The target is an HPt domain-containing protein from Puccinia graminis f. sp. tritici, possibly a single domain of it: MSSGIINSLIIAEIAQHGYDHLESVIRSYLSRSIPTIRELERLVETSEYERLAEEANFLKRIAASMGVTRVHVLSTSIAIQSKSNPLRHEHLQLVQQIRLLQRQNSRAEEELLHILSSRRRR

The starting design is a 94-residue minibinder: MSEDEEFIRRVVEQIKHALSPDMLEKAVEYAKKAIKALKSEDPEKEVEKVLKEMEEELKKLGKSSSSGLSLDDMQFVKAVLIMFITAYRLEKEE

Computed backbone of the complex, before any changes:
């Protein structure tokens, strides 16, 4: 099941505060990350790069704290590129990276929910 | 050289759990090319060449997998490279 998407050391640290705390943090992450990525998709289509960078930086912070490393890296890269006044071919690359970000966050969701299911029954 | 290798190692340690061995090898390969470009007489132009080289590799993967890396894997490696280039520039400006 592990694919290197979730930093297990960070999960273990959060879990030290109890299952209810871990569940709260995971569900908060998912409830914020999913709409944020939809907003990134919308903002890149309208070329609103300043707002794109702001939303990407928000996602960067919550992904880092949750140990969702690929989302953290992708959102960091997207924020950087958005601030660099992207040209037309750079715009296409941003679109592709946001699509990858969505897929990686979907995989993270699956893994995070599996962690909750596994730990509750044990 | 040794200083540059240590910088690469520091960045890699933060994210290596998110990379397969093949992705890691590719990321290090491009990171070394990026440092050489950043130290050149025209860093902006040479960095652009490195990114275009990676983009050409991505196009080849879109037609068939040739190195055990998926298109998604290489797109992630590109995101790592962009982050790395920015981190290197910030480190040297201080």
């Amino acid at each position: 099941m592990s694919s290197g998407i979730i930093n297990s050391l960070i999960i273990a640290e959060i879990a030290q505060h109890g299952y209810d705390h871990l569940e709260s943090v995971i569900r908060s992450y998912l409830s914020r990350s999913i709409p944020t990525i939809r907003e990134l998709e919308r903002l890149v289509e309208t070329s609103e790069y300043e707002r794109l960078a702001e939303e990407a930086n928000f996602l960067k912070r919550i992904a880092a704290s949750m140990g969702v490393t690929r989302v953290h890296v992708l959102s960091t890269s997207i924020a950087i590129q958005s601030k660099s006044n992207p040209l037309r071919h750079e715009h296409l690359q941003l679109v592709q990276q946001i699509r990858l970000l969505q897929r990686q966050n979907s995989r993270a969701e699956e893994e995070l929910l599996h962690i909750l299911s596994s730990r509750r029954r044990r | 050289m040794s200083e540059d290798e240590e910088f690469i190692r520091r960045v890699v340690e933060q994210i290596k759990h998110a990379l397969s061995p093949d992705m890691l090898e590719k990321a290090v390969e491009y990171a070394k090319k990026a440092i050489k470009a950043l130290k050149s007489e025209d860093p902006e132009k040479e960095v652009e060449k490195v990114l275009k080289e990676m983009e050409e590799e991505l196009k080849k993967l879109g037609k068939s997998s040739s190195s055990g890396l998926s298109l998604d894997d290489m797109q992630f490696v590109k995101a790592v490279l962009i982050m790395f280039i920015t981190a290197y520039r910030l480190e040297k400006e201080e």

The site is mostly helical. Binder helix 1 sits by target Thr69 and Arg70, while binder helix 4 lies across target Val73, Leu74, Ile80 and Leu100 and polar neighbours such as Gln97 and Arg103. All structures and outcomes here come from computation, not measurement. Each variant mutates the parent sequence, the best binder design so far, and is compared with it.

## Variant 1: Phe76→Ala

Where Phe76→Ala is made, predicted affinity falls sharply. In the parent sequence, this helix 4 ring rests against target Arg70, Val73 and Leu74. Alanine only grazes the first two, and binder Ala18 loses its backbone hydrogen bond to target Arg70. The ring probably both covers a hydrophobic patch and steadies nearby contacts, and it stays.

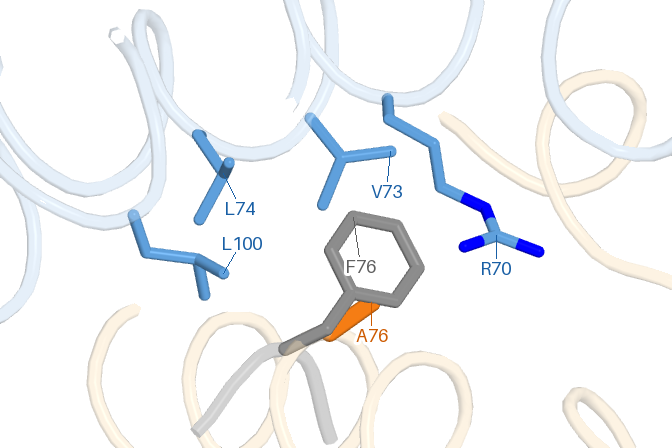
Phe76→Ala, with the old side chain gray, the new one orange, and target Arg70, Val73, Leu74 and Leu100 blue. Only one of the repeated predictions is pictured each time, with dashes for its possible hydrogen bonds; the discussion ignores those that don't recur across predictions.

## Variant 2: Ala18→Gln, Lys78→Trp, Ala79→Trp, Met83→Ser

For Ala18→Gln, Lys78→Trp, Ala79→Trp and Met83→Ser together, the prediction is severe impairment. The model cannot place this binder reliably, so its new contacts are unknown. Binder Ala79 lies close to target Leu74 and Gln97, where tryptophan may not fit, but no single mutation can be blamed. None is kept.

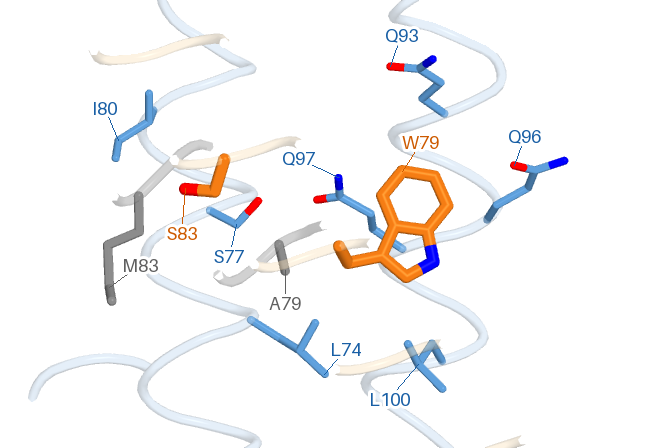
Ala79→Trp and Met83→Ser, with target residues including Leu74, Ser77, Ile80 and Gln97.

## Variant 3: Glu48→Gln

The modelled complex suggests that Glu48→Gln tightens binding. This helix 3 position has no lasting contact with the target in either form. Elsewhere, binder Ala18 settles against target Arg70, and binder Asp72 adds packing with target Arg103 and a hydrogen bond to target Gln104. The contacts do not explain how removing this charge produces those gains. Gln48 joins the parent sequence.

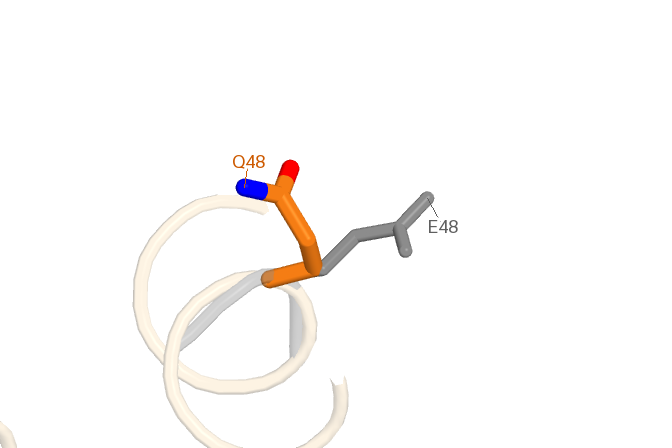
Glu48→Gln, with the old binder superposed on the new pose and no target residue near enough to draw.

## Variant 4: Met83→Leu

The Met83→Leu variant, modelled with the target, is seemingly a stronger binder. Methionine on helix 4 touches target Val73, Thr76 and Ser77. Leucine keeps only Ser77, but binder Leu90 now reaches target Ile80. The shorter side chain may let that end of the helix seat better. Leu83 is carried forward.

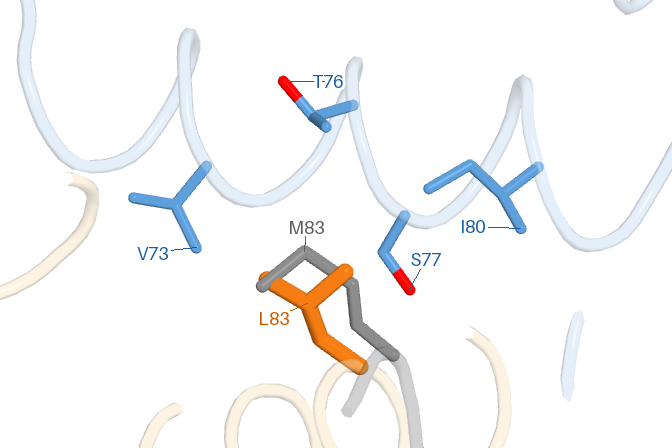
Met83→Leu beside target Val73, Thr76, Ser77 and Ile80.

## Variant 5: His17→Asp

Predicted binding by the His17→Asp variant resembles that of the parent sequence. Either residue on helix 1 merely brushes target Gly4, Asn7 and Thr69, so the new charge probably has little to act on. His17 stays.

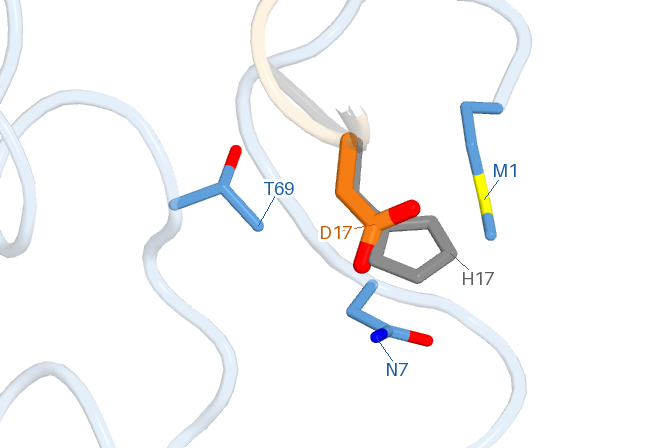
His17→Asp near target Met1, Asn7 and Thr69.

## Variant 6: Ala79→Asp

With Ala79→Asp, computed affinity slips. Alanine on helix 4 sits against target Gln97, and aspartate also meets target Leu74. Meanwhile binder Ile15, Thr86 and Leu90 part from target Val73, Gln81 and Ile80, respectively. A carboxylate is costly to strip of water, and pressing one against leucine may unsettle the interface. The mutation is dropped.

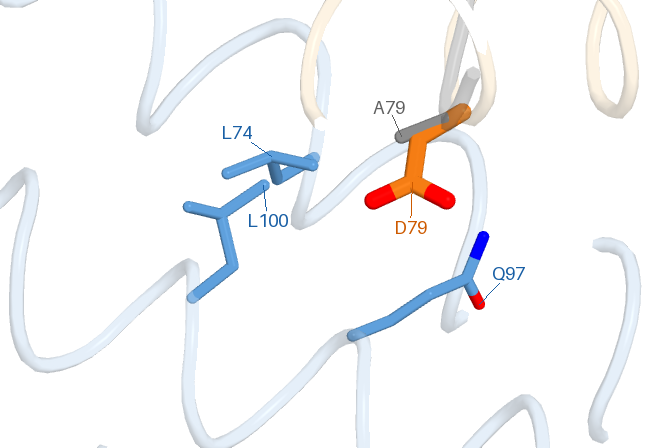
Ala79→Asp among target Leu74, Gln97 and Leu100.

## Variant 7: Leu90→Glu

For Leu90→Glu, the prediction is a probable wash. Glutamate takes over leucine's contact with target Ile80, although binder Thr86 loses its own. This far along helix 4, glutamate can perhaps pack with its carbon stem while leaving its charge in water. Leu90 remains.

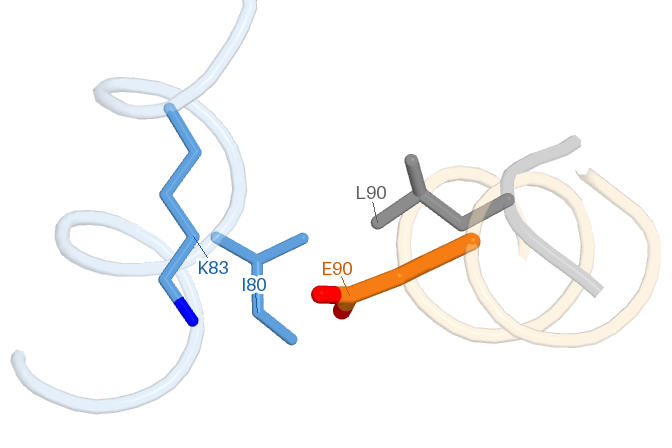
Leu90→Glu beside target Ile80 and Lys83.

## Variant 8: Ala18→Arg

The modelled complex suggests that Ala18→Arg greatly loosens binding. Alanine nestles against target Thr69 and Arg70, with a backbone hydrogen bond to the latter. Arginine only skims target Ser3 and Thr69, and the binder shifts, giving up contacts along helices 1 and 4. A long side chain probably prevents the close approach that bond needs. Ala18 stays.

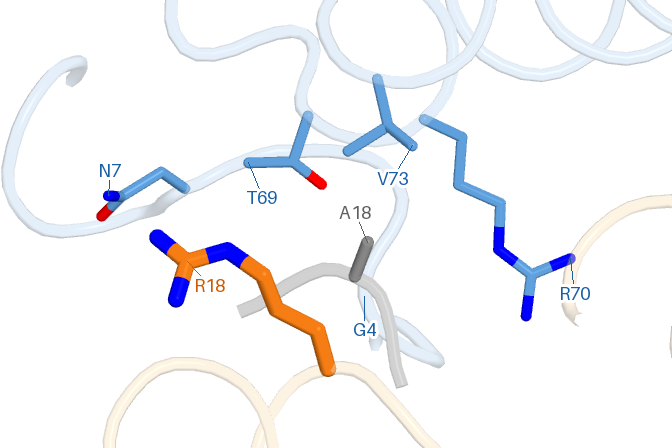
Ala18→Arg with target Gly4, Asn7, Thr69, Arg70 and Val73.

## Variant 9: Asp72→Phe

Modelled in the complex, the Asp72→Phe variant appears to be a much weaker binder. Phenylalanine on helix 4 still lies against target Leu100 and Arg103, but aspartate's salt bridge to Arg103 and hydrogen bond to target Gln104 disappear. Binder Gln75 also loses its hydrogen bond to that arginine. Packing alone seems a poor substitute for this polar network, and Asp72 is retained.

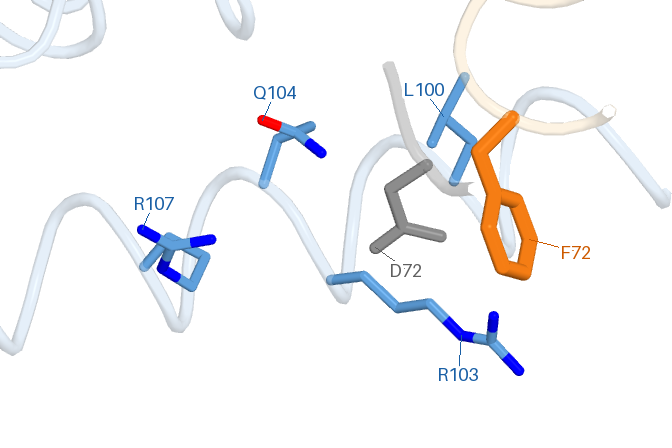
Asp72→Phe facing target Leu100, Arg103, Gln104 and Arg107.

## Variant 10: Thr86→Leu

Predicted binding by the Thr86→Leu variant trails that of the parent sequence. Threonine on helix 4 fits against target Ile80 and Gln81, whereas leucine hardly engages either. Binder Ile15, Ala79 and Leu90 lose packing too, suggesting that the extra bulk props the binder away. Leucine is not adopted.

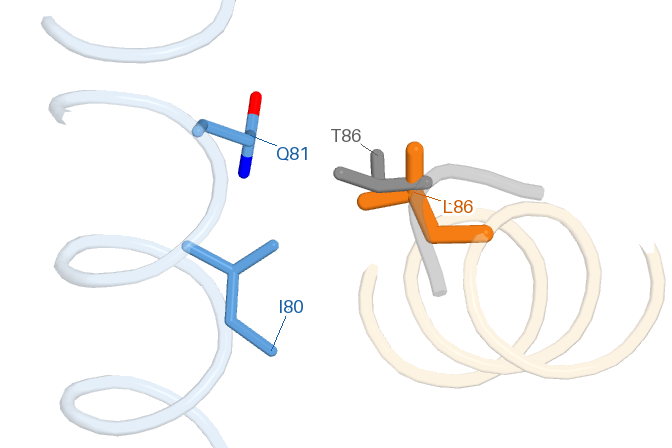
Thr86→Leu beside target Ile80 and Gln81.

## Variant 11: Ile15→Val, Gln75→Glu, Ala79→Ser, Thr86→Ser

Where Ile15→Val, Gln75→Glu, Ala79→Ser and Thr86→Ser are made together, predicted affinity climbs. Binder Glu75 turns a hydrogen bond with target Arg103 into a salt bridge, and binder Ser79 hydrogen-bonds to target Gln97, which alanine only leaned on. Binder Val15 still meets target Val73, while binder Ser86 keeps target Ile80 but releases Gln81. The new polar pairings are plausible contributors, though this variant cannot apportion credit. All four mutations enter the parent sequence.

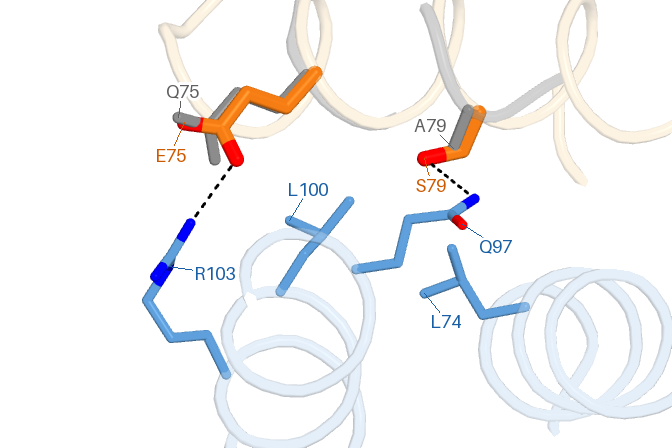
Ala79→Ser and Gln75→Glu with target Leu74, Gln97, Leu100 and Arg103.

## Variant 12: Asp73→Trp

The computed verdict on Asp73→Trp is probable impairment. Aspartate on helix 4 forms a salt bridge with target Arg70, which tryptophan scarcely contacts. Binder Ala18 also loses its packing and backbone hydrogen bond there, so the salt bridge may hold the arginine in place for helix 1. Asp73 stays.

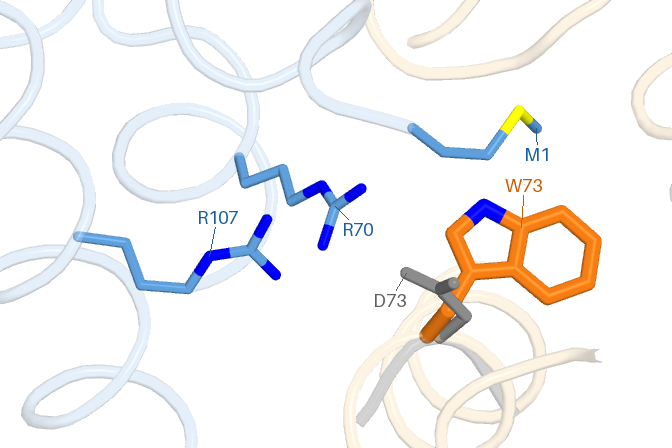
Asp73→Trp near target Met1, Arg70 and Arg107.

## Variant 13: Leu71→Pro

The modelled complex suggests that Leu71→Pro leaves binding about the same. Neither residue makes a stable contact with the target. Proline often disrupts helices but may be tolerated this early in helix 4. The parent sequence is unchanged.

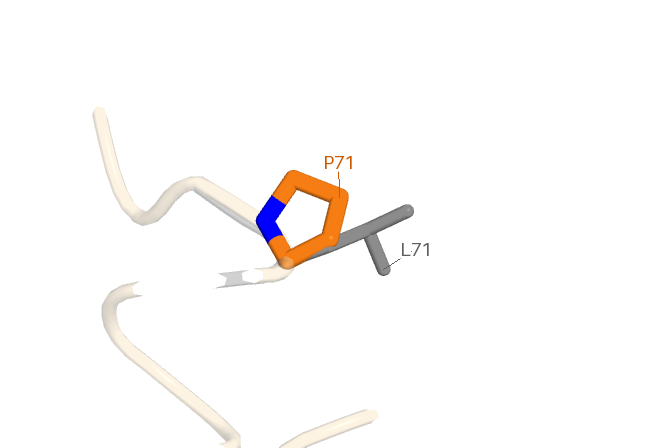
Leu71→Pro, with no target residue close enough to show.

## Variant 14: Met23→Gln

The Met23→Gln variant, modelled with the target, seems no different as a binder. Methionine on helix 2 has no persistent target contact, and glutamine only grazes target Arg70, apparently too lightly to matter. Met23 remains.

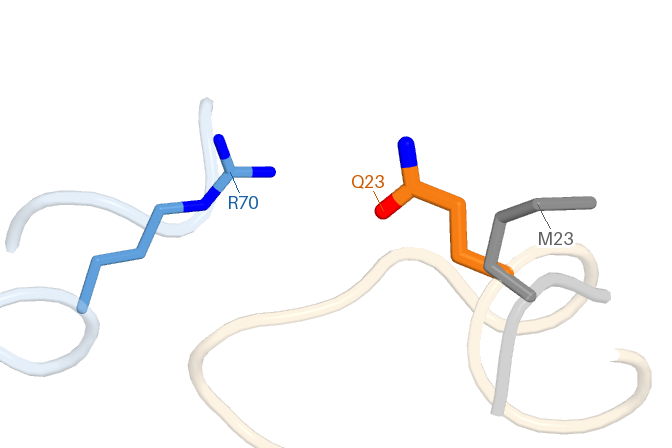
Met23→Gln near target Arg70.

## Variant 15: Ser86→Thr

Predicted binding by the Ser86→Thr variant falls far behind that of the parent sequence. Both residues touch target Ile80, so the contacts do not explain the drop, though threonine's extra methyl group might crowd a tight spot. This reversal isolates one mutation from variant 11 and indicates that serine matters in the present background. Ser86 is kept.

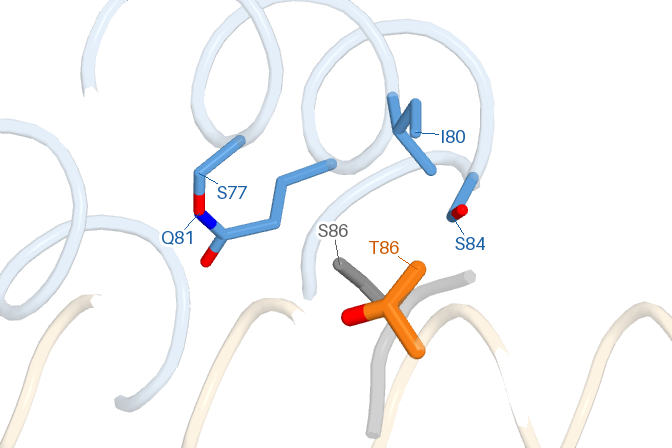
Ser86→Thr among target Ser77, Ile80, Gln81 and Ser84.

## Variant 16: Val11→Ile, Gln14→Glu, His17→Asp, Leu71→Lys

With Val11→Ile, Gln14→Glu, His17→Asp and Leu71→Lys, computed affinity is preserved. Binder positions 11 and 71 still lack steady contacts, position 14 trades a faint touch on target Thr76 for one on His72, and position 17 still brushes target Thr69. These positions look peripheral, although opposing effects could cancel. None of the mutations is carried forward.

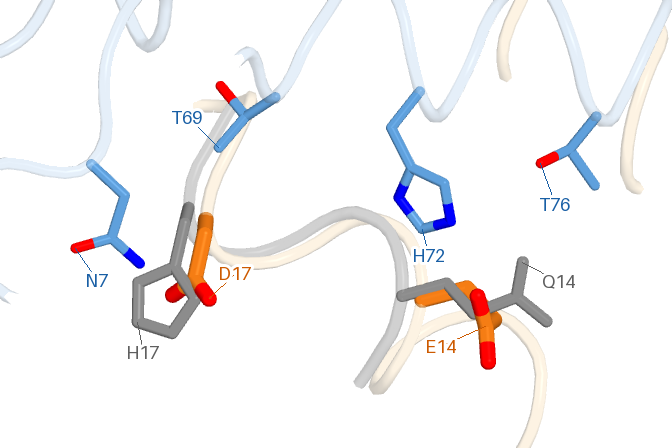
His17→Asp and Gln14→Glu with target Asn7, Thr69, His72 and Thr76.

## Variant 17: Gln48→Asn, Asp72→Asn, Phe76→Tyr, Leu90→Val

For Gln48→Asn, Asp72→Asn, Phe76→Tyr and Leu90→Val, the prediction is a large impairment. No dependable binding arrangement emerges. Binder Asn72 lacks the charge that paired with target Arg103, and binder Tyr76 adds a hydroxyl to the ring that covered target Val73 and Leu74. Either could hurt, but the four effects cannot be separated, and the set is discarded.

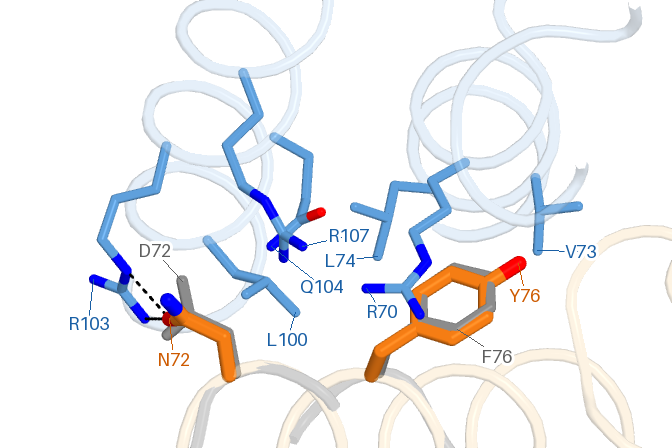
Phe76→Tyr and Asp72→Asn with target residues including Arg70, Val73, Leu74, Arg103 and Gln104.

## Variant 18: Ala18→Gly, Ser79→Asp, Leu83→Phe, Ser86→Thr

The modelled complex suggests that Ala18→Gly, Ser79→Asp, Leu83→Phe and Ser86→Thr together greatly loosen binding. Binder Gly18 keeps the backbone bond to target Arg70 but loses alanine's packing. Binder Asp79 still bonds to target Gln97 while pressing on Leu74, binder Phe83 adds target Thr76, and binder Thr86 trades target Ile80 for Gln81. Aspartate at 79 and threonine at 86 each fare poorly as single mutations, making them likely contributors. The parent sequence stands.

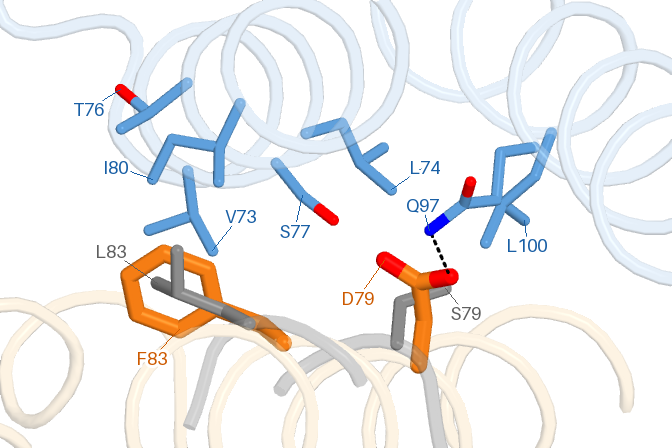
Ser79→Asp and Leu83→Phe with target residues including Leu74, Thr76, Ser77 and Gln97.

## What this target wants

The best design overall is variant 11, predicted to bind far better than the starting design: MSEDEEFIRRVVEQVKHALSPDMLEKAVEYAKKAIKALKSEDPEKEVQKVLKEMEEELKKLGKSSSSGLSLDDMEFVKSVLILFISAYRLEKEE

It carries Ile15→Val, Glu48→Gln, Gln75→Glu, Ala79→Ser, Met83→Leu and Thr86→Ser.

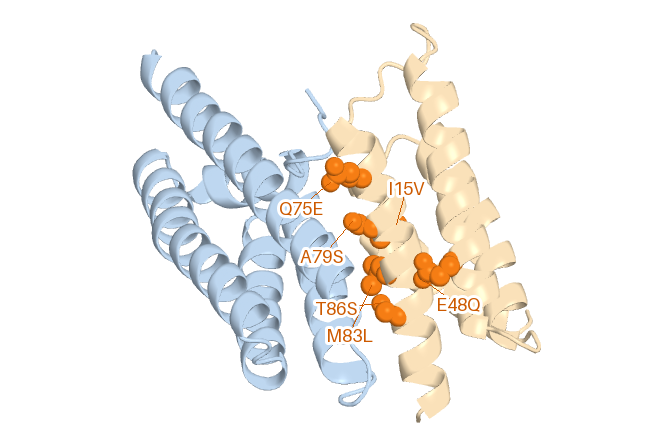
The final complex, with the target pale blue, the binder pale orange, and side chains that differ from the start as orange spheres.

The predictions favor an interface carried by binder helix 4, with Phe76 covering target Val73 and Leu74 and acidic residues meeting the flanking arginines: binder Asp73 for target Arg70, and binder Asp72 and Glu75 for target Arg103. They favor small side chains where the proteins come close, namely binder Ala18 by target Thr69 and Arg70, binder Ser86 by target Ile80 and, less certainly, binder Ser79 by target Gln97. They also prefer leucine to methionine at binder position 83 and, for unclear reasons, glutamine to glutamate at 48.

Binder positions 17, 23, 71 and 90 tolerate the substitutions tried singly. The predictions argue against removing the ring at binder position 76, replacing the acids at 72 or 73 with aromatics, placing aspartate at 79, or adding bulk at 18 or 86.